# Mutating a minibinder against ribonuclease VapC

An isoleucine on a β-strand offers its branched, nonpolar side chain to an approaching binder on this VapC ribonuclease from Planctomycetota. Leucines and prolines extend the hydrophobic surface, while charged side chains and exposed loop backbone supply partners for hydrogen bonds.

Target sequence: MLVYLDSVICIYAVEGAPSFQARARARLAKAVAAKGIPVISDLTWLECRFKPIRLRDAVGLAEMEAFLNSSDVLRAPITTTVFERACQIRARHNFRLADALHLAAAIEPGCDLFLTNDHRLGKFPDIAVEVLG

Starting minibinder, 91 residues: SPKEGFIRFLDAKAETFIDMLAKNTAKGNEDFLQELIKGLAQRNIVTPEEFEALIEKQAKKFEKAHPTKKTKKGAKKLMKVVRRILKRLAQ

A model of the two together, with the target as the first chain:
Amino acid sequence: MLVYLDSVICIYAVEGAPSFQARARARLAKAVAAKGIPVISDLTWLECRFKPIRLRDAVGLAEMEAFLNSSDVLRAPITTTVFERACQIRARHNFRLADALHLAAAIEPGCDLFLTNDHRLGKFPDIAVEVLG
Amino acid sequence: SPKEGFIRFLDAKAETFIDMLAKNTAKGNEDFLQELIKGLAQRNIVTPEEFEALIEKQAKKFEKAHPTKKTKKGAKKLMKVVRRILKRLAQ
């Protein structure tokens, strides 16, 4: 099972408020225990790192990079086909560009599940969406 | 090391990972595989040659675990595509 992680799930797992962090970590542990593969993309790398960089938080940045570079996590590339699919998703559903890119990056390699905290994405039909919390 | 981490990942997740690669190969998504291989090399995890060797080993294990015509054909096509990508990257 391939489980794509929206950037906010990664942020919560590493630096979230205790209740959200605990839920995100528990859900990831469940997926890994079931031999699932957490999947991120180059967009995840971008979005998760800008805040610790902006705040000059070297410890927070190192912790986030350790998570994103974990050998347990598959990094799906952002290809031209991902951009093309994201355009179609955004046009059809009027999602934010980043949301459309995440959904496209999950669909392209064939992820089974898209994990997010955003209820607005829950009705998207082209991949199973699980809303955490 | 990053390479040892990737080997442990494959040992734990090979069936899901090989199945994903084979499905993407079957639907003609070679750009995905090429960029995946390039990304692993750029991040100093495994070279394209190391990736090929590791994937061939895991594809053979996958064939033994799922001995069907479809699996054998999928594994053969996967390795053909991986080798074609390596030739392209070597130019």

That isoleucine is target I37, and in the starting model, binder F9, K13 and T16 gathered around it from helix 1. Further along that helix, F17 lay against target L74 and M20 against target L2. Binder N24, K27 and N29 formed hydrogen bonds in the region of target E108 and P109. From helix 2, binder F32 and E35 met target P77, and binder R43 lay beside target R75.

All structures and outcomes described here were computed, not measured. Each mutant was built on the best design so far, called the current lead, and compared with it.

## 1. F6L

F6L was predicted to be severely damaging. Binder F6, in helix 1, only grazed target S71, yet with leucine there the binder could not be placed reliably on the target. So faint a contact does not explain the result, although the aromatic ring may have supported the binder's own fold. The mutation was discarded.

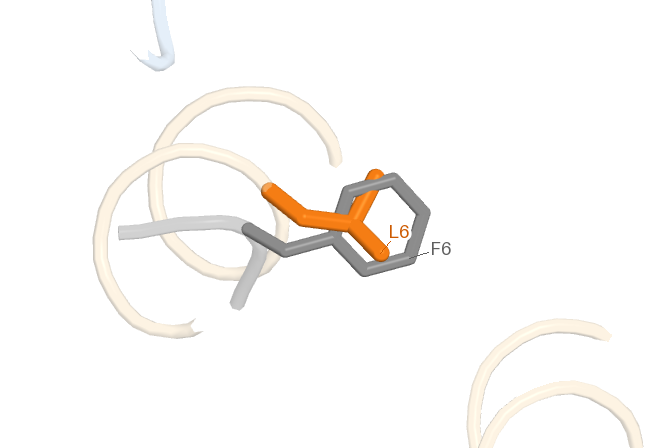
F6L is overlaid on the earlier design's pose with the old side chain gray and the new one orange; target residues, blue in close-ups, are too distant to appear here. These views use one predicted model apiece and draw its polar contacts as dashes; the description keeps to bonds found in a majority of the models.

## 2. F17Y/N24P/R43G

The triple mutant F17Y/N24P/R43G scored far below the current lead and was dropped. Binder F17 had rested on target L74, N24 had hydrogen-bonded to the backbone of target P109, and R43 had leaned on target R75. No dependable binding mode remained.

Each mutation carried a risk: tyrosine brings a hydroxyl to a nonpolar contact, proline disrupts a helix, and glycine removes a side chain while loosening the backbone. Their effects could not be separated.

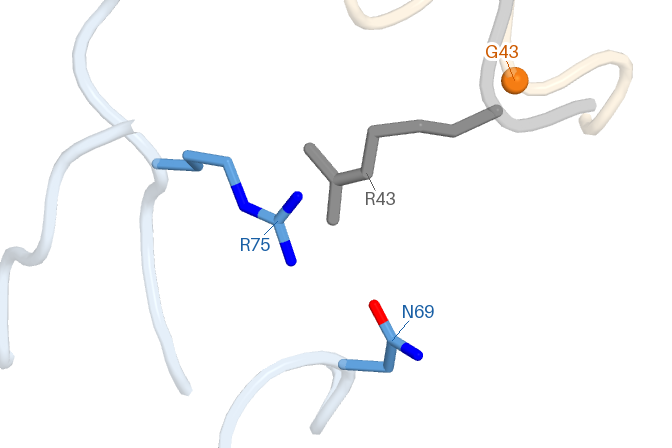
R43G is superimposed on the earlier design's pose, with target N69 and R75.

## 3. K27M

With K27M, predicted affinity decreased sharply, and the starting design remained the current lead. Binder K27, at the end of helix 1, had donated a hydrogen bond to the backbone of target E108. Methionine has similar reach but no side-chain donor, which may be why the mutant found no convincing position on the target.

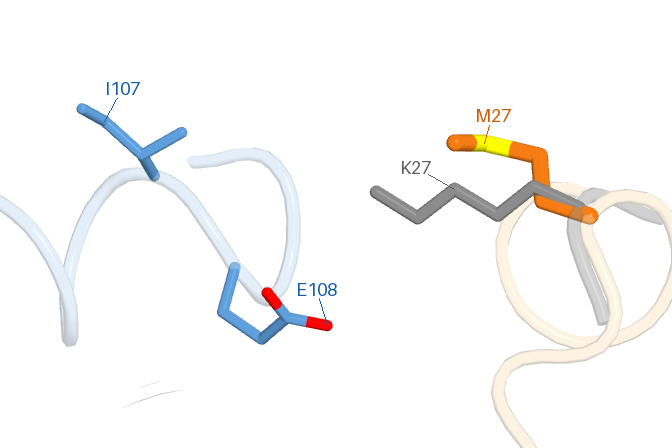
K27M is placed on the earlier design's pose beside target I107 and E108.

## 4. D31K

D31K was disfavored by the calculation and was not kept. Binder D31, in helix 2, had only brushed target T79. The lysine formed a hydrogen bond to target T80, but elsewhere binder T16 lost contact with target L2. The longer, positive side chain may have shifted the binder at the expense of nonpolar packing. A new hydrogen bond has to be weighed against changes across the whole interface.

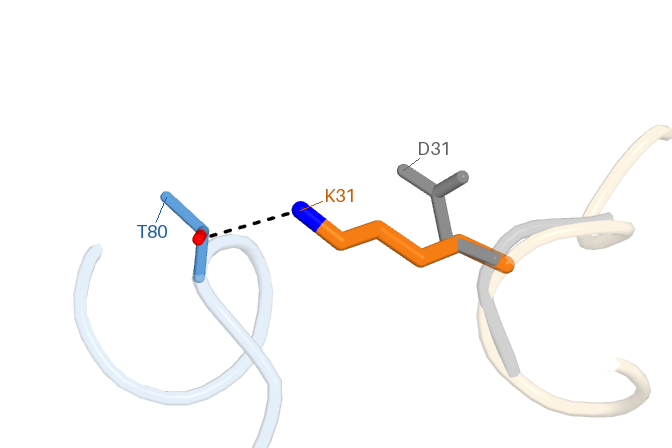
D31K is shown with target T80.

## 5. F17W/N24H/D31Y

Together, F17W/N24H/D31Y were expected to reduce affinity greatly, so the current lead stood. Larger rings replaced the binder residues that had met target L74, bonded to the backbone of target P109 and skimmed target T79, and the resulting complex was too uncertain to interpret. Crowding is a plausible cause, but no single mutation could be blamed.

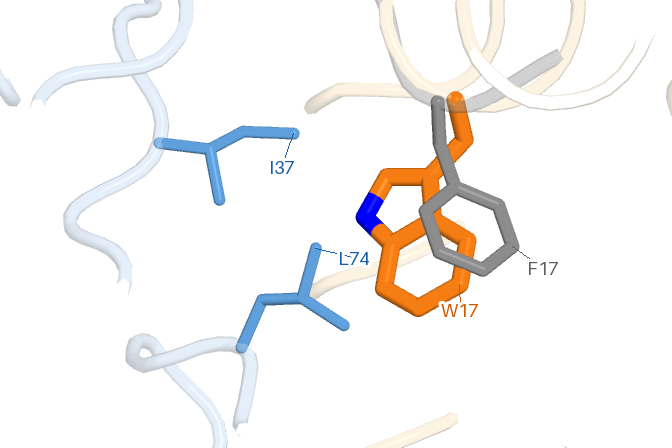
F17W is overlaid on the earlier design's pose near target I37 and L74.

## 6. E35D

The calculation strongly disfavored E35D, and glutamate was retained. Binder E35, in helix 2, had lain against target P77 and T79, whereas the aspartate mutant had no well-defined placement. Aspartate keeps the charge but is one methylene shorter and less suited to a helix. The loss therefore probably reflected reach or helix stability.

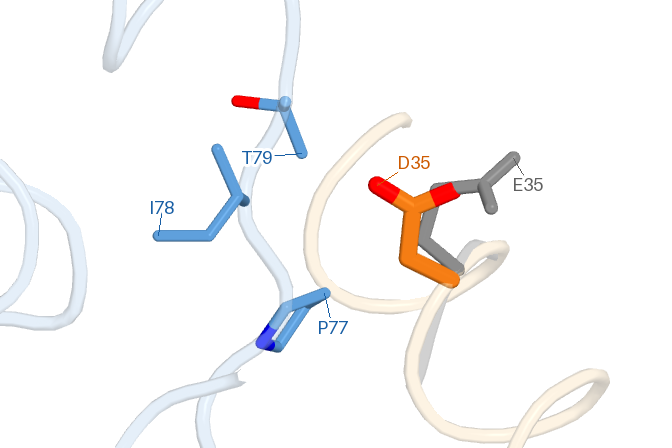
E35D is set on the earlier design's pose with target P77, I78 and T79.

## 7. K13R

K13R was predicted to be advantageous, and this mutant became the current lead. Binder K13 had contacted target K35 and I37 and hydrogen-bonded to the backbone of target G36. Arginine preserved all of this and also reached target D72, forming a salt bridge. Nearby, binder F17 gained contact with target I37, while binder T16 bonded to the backbone of target K35 and let go of target M1.

Arginine's broad guanidinium group can engage several acceptors at once, which plausibly suited a spot lined by backbone carbonyls and an aspartate.

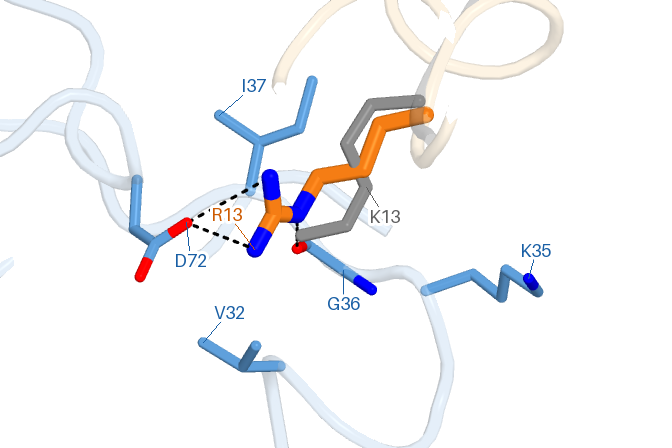
K13R is shown among target V32, K35, G36, I37 and D72.

## 8. R13V/F32V

Predicted affinity decreased steeply for R13V/F32V, which was rejected. Binder R13 had stretched between target G36 and D72, and binder F32 had covered target P77 and P109 from helix 2. With valines, no credible complex emerged. Valine can neither donate arginine's side-chain hydrogen bonds nor offer a flat ring to a proline, so either mutation, or both, could have been responsible.

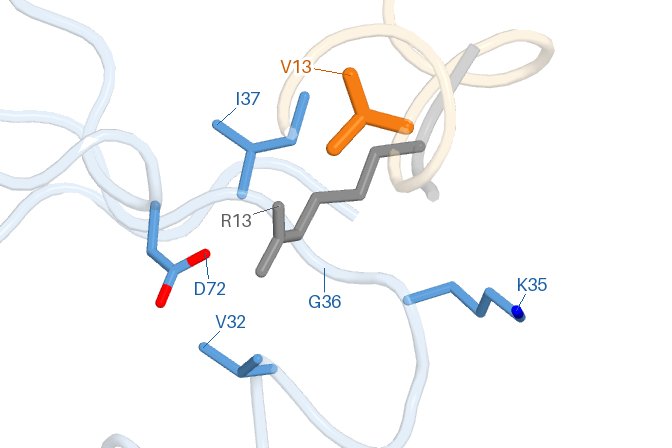
R13V is superimposed on the earlier design's pose among target V32, K35, G36, I37 and D72.

## 9. K72R

K72R scored about level with the current lead and was not adopted. Binder position 72 lies in helix 4, where neither lysine nor arginine made lasting contact with the target. Binder T16 regained its contact with target M1, to no evident benefit. The same exchange had been favored at binder position 13, suggesting that its value depended on having partners within reach.

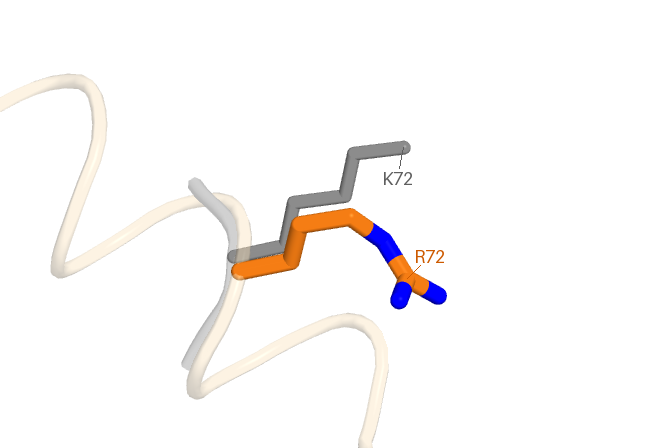
Binder K72R is shown with no target residue near enough to draw.

## 10. T16V/A41I/P48L

The combination T16V/A41I/P48L was predicted to be tolerated, with no real gain, and the current lead was unchanged. Binder T16 had touched target L2 and I37 and bonded to the backbone of target K35. Valine, with a methyl in place of the hydroxyl, gave up that bond and nestled against target M1, L2 and I37.

Binder positions 41 and 48, in helices 2 and 3, had no stable target contact before or after. Elsewhere, binder F32 met target E108 and binder L36 met target L74, while R13 lost its packing against target D72. These gains and losses may have cancelled.

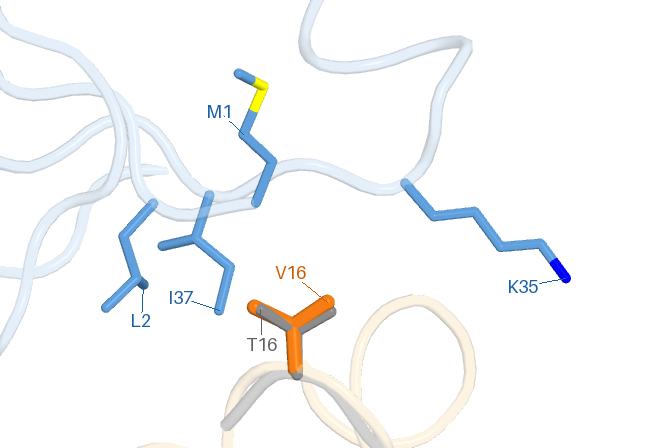
T16V is shown with target M1, L2, K35 and I37.

## 11. D31N

D31N left predicted affinity essentially unchanged and was set aside. Asparagine skimmed target T79 just as aspartate had. Since the negative charge appeared dispensable at binder position 31, the earlier cost of D31K more likely came from lysine's length or positive charge.

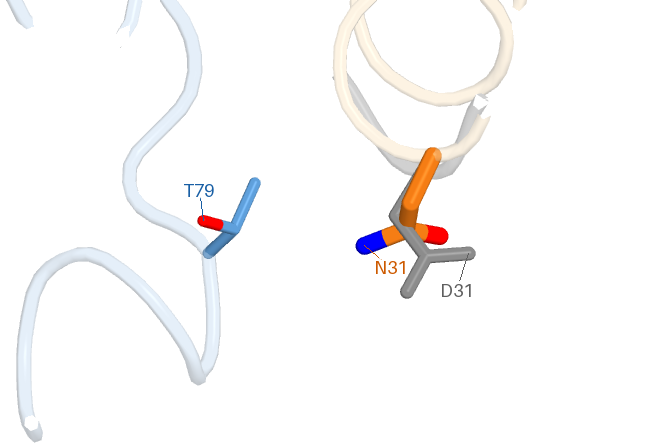
D31N is shown beside target T79.

## 12. K27R

The calculation was indifferent to K27R, so the current lead stayed. Arginine maintained the hydrogen bond to the backbone of target E108. Set against K27M, this suggested that binder position 27 suited a donor or a positive charge. Binder R13 also lost its packing and salt bridge with target D72 at no net cost, so that bridge may not have been the main benefit of K13R.

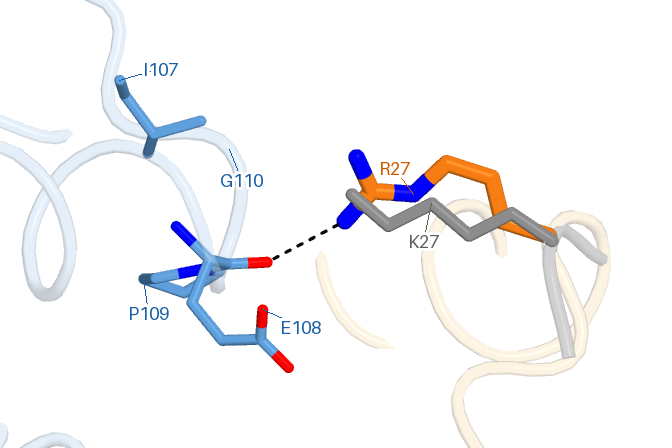
K27R is shown with target I107, E108, P109 and G110.

## 13. N29H

N29H was expected to reduce affinity drastically and was discarded. From the loop between helices 1 and 2, binder N29 had hydrogen-bonded to target E108. With histidine, the binder's position could no longer be assigned with confidence. Histidine can also donate a hydrogen bond, but its bulkier ring may have misplaced the donor or distorted the turn.

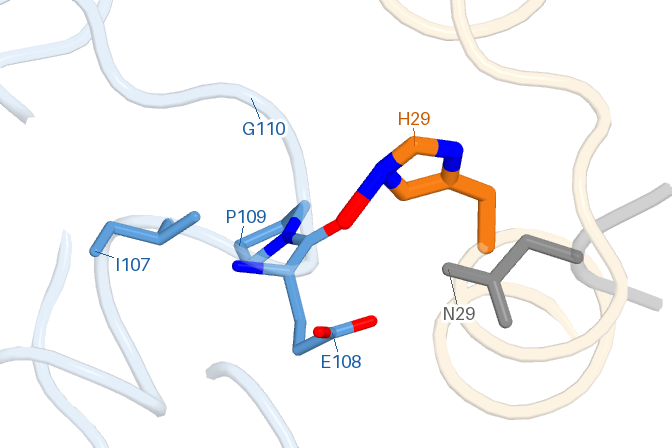
N29H is overlaid on the earlier design's pose near target I107, E108, P109 and G110.

## 14. G5E/R43Q

G5E/R43Q scored far below the current lead and was not carried forward. Binder G5, in helix 1, had made glancing contact with target S71, and binder R43 had rested against target R75 despite their like charges. The mutant gave no trustworthy complex.

Arginines can stack on one another, so glutamine may have removed useful packing along with the repulsion. Alternatively, glutamate may not have fitted where glycine had been.

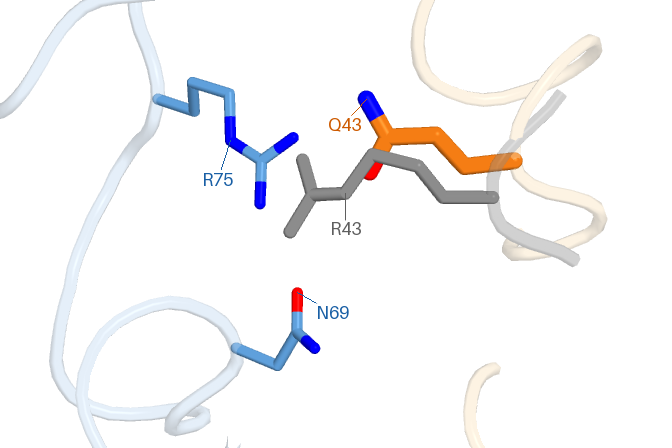
R43Q is placed on the earlier design's pose with target N69 and R75.

## 15. T16V/K27R/I45E

Predicted affinity increased with T16V/K27R/I45E, and all three mutations joined K13R in the current lead. Binder V16 again traded the bond to the backbone of target K35 for contact with target M1, while keeping target L2 and I37. Binder R27 held the bond to the backbone of target E108, and loop position 45 made no persistent target contact with either side chain.

Elsewhere, binder L40 took over from F17 at target L74, F32 gained contact with target E108, and E35 withdrew from target T79. T16V and K27R had each appeared in a neutral mutant, so I45E or the combination may have mattered, but I45E was never tried alone.

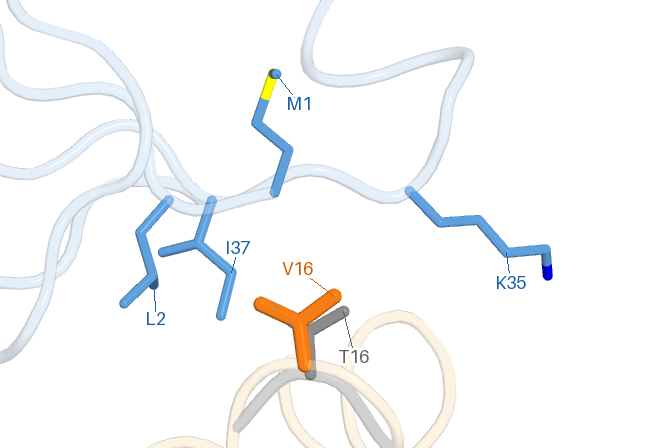
T16V in this mutant is shown against target M1, L2, K35 and I37.

## 16. D31N/P48L

D31N/P48L scored above the current lead and replaced it. Neither binder position engaged the target steadily before or after, so the contacts do not explain the gain. Both mutations had appeared in neutral mutants on an earlier lead. An effect on the binder's own helices, dependent on the pairing or the new background, is possible.

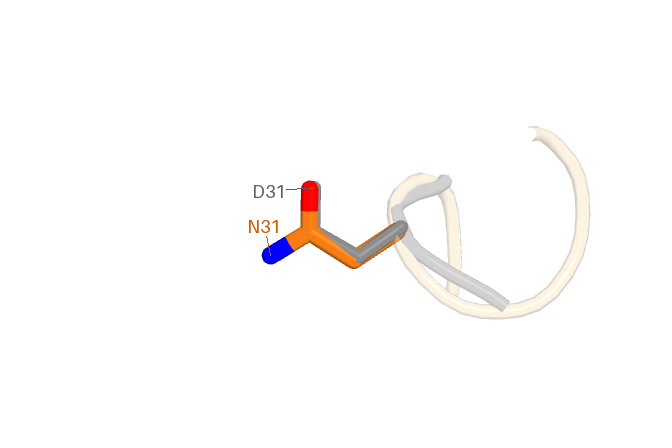
D31N is shown with no target residue within drawing distance.

## The resulting design

The best design carried K13R/T16V/K27R/D31N/I45E/P48L. It scored far above the starting design, and its interface was predicted with confidence.

Final sequence: SPKEGFIRFLDARAEVFIDMLAKNTARGNENFLQELIKGLAQRNEVTLEEFEALIEKQAKKFEKAHPTKKTKKGAKKLMKVVRRILKRLAQ

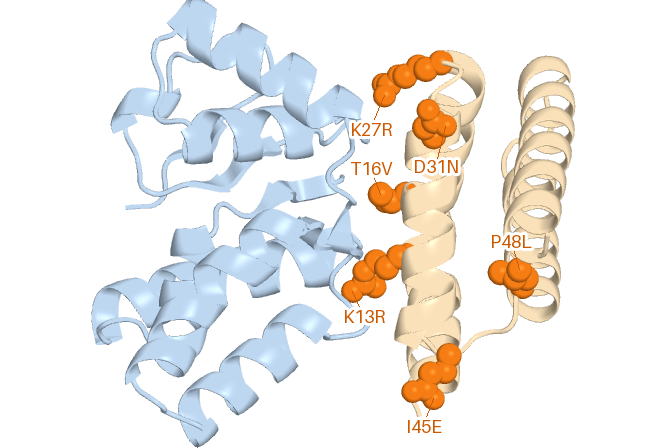
The whole final complex is shown with the target pale blue, the binder pale orange and side chains that differ from the start as orange spheres.

## What this target wants from a binder

The predictions favored nonpolar coverage of target M1, L2 and I37, supplied by binder F9, V16 and M20, although threonine also served at position 16. Arginine at binder position 13 was the only gain isolated by a single mutation. In the final model it lay against target K35 and I37 and bonded to the backbone of target V32 and G36, without the salt bridge to D72.

Along helix 2, the favored design placed aromatic F32 over target A76, P77, E108 and P109, with E35 and L36 at target P77 and L40 at target L74. Binder R43 lay along target R75 and bonded to its backbone. Small amides supplied further hydrogen bonds, from binder N24 to the backbone of target P109 and from binder N29 to target E108. Lysine or arginine suited binder position 27, although its bond was absent from the final model.

The calculation argued against leucine at binder position 6, methionine at 27, histidine at 29, lysine at 31 and aspartate at 35. Mutations at binder positions 5, 17, 24, 32 and 43, like valine at 13, were disfavored only in combinations, so those warnings are less certain. Overall, the predictions favored keeping the hydrophobic surface covered while preserving the reach and hydrogen-bond donors of the polar side chains around it.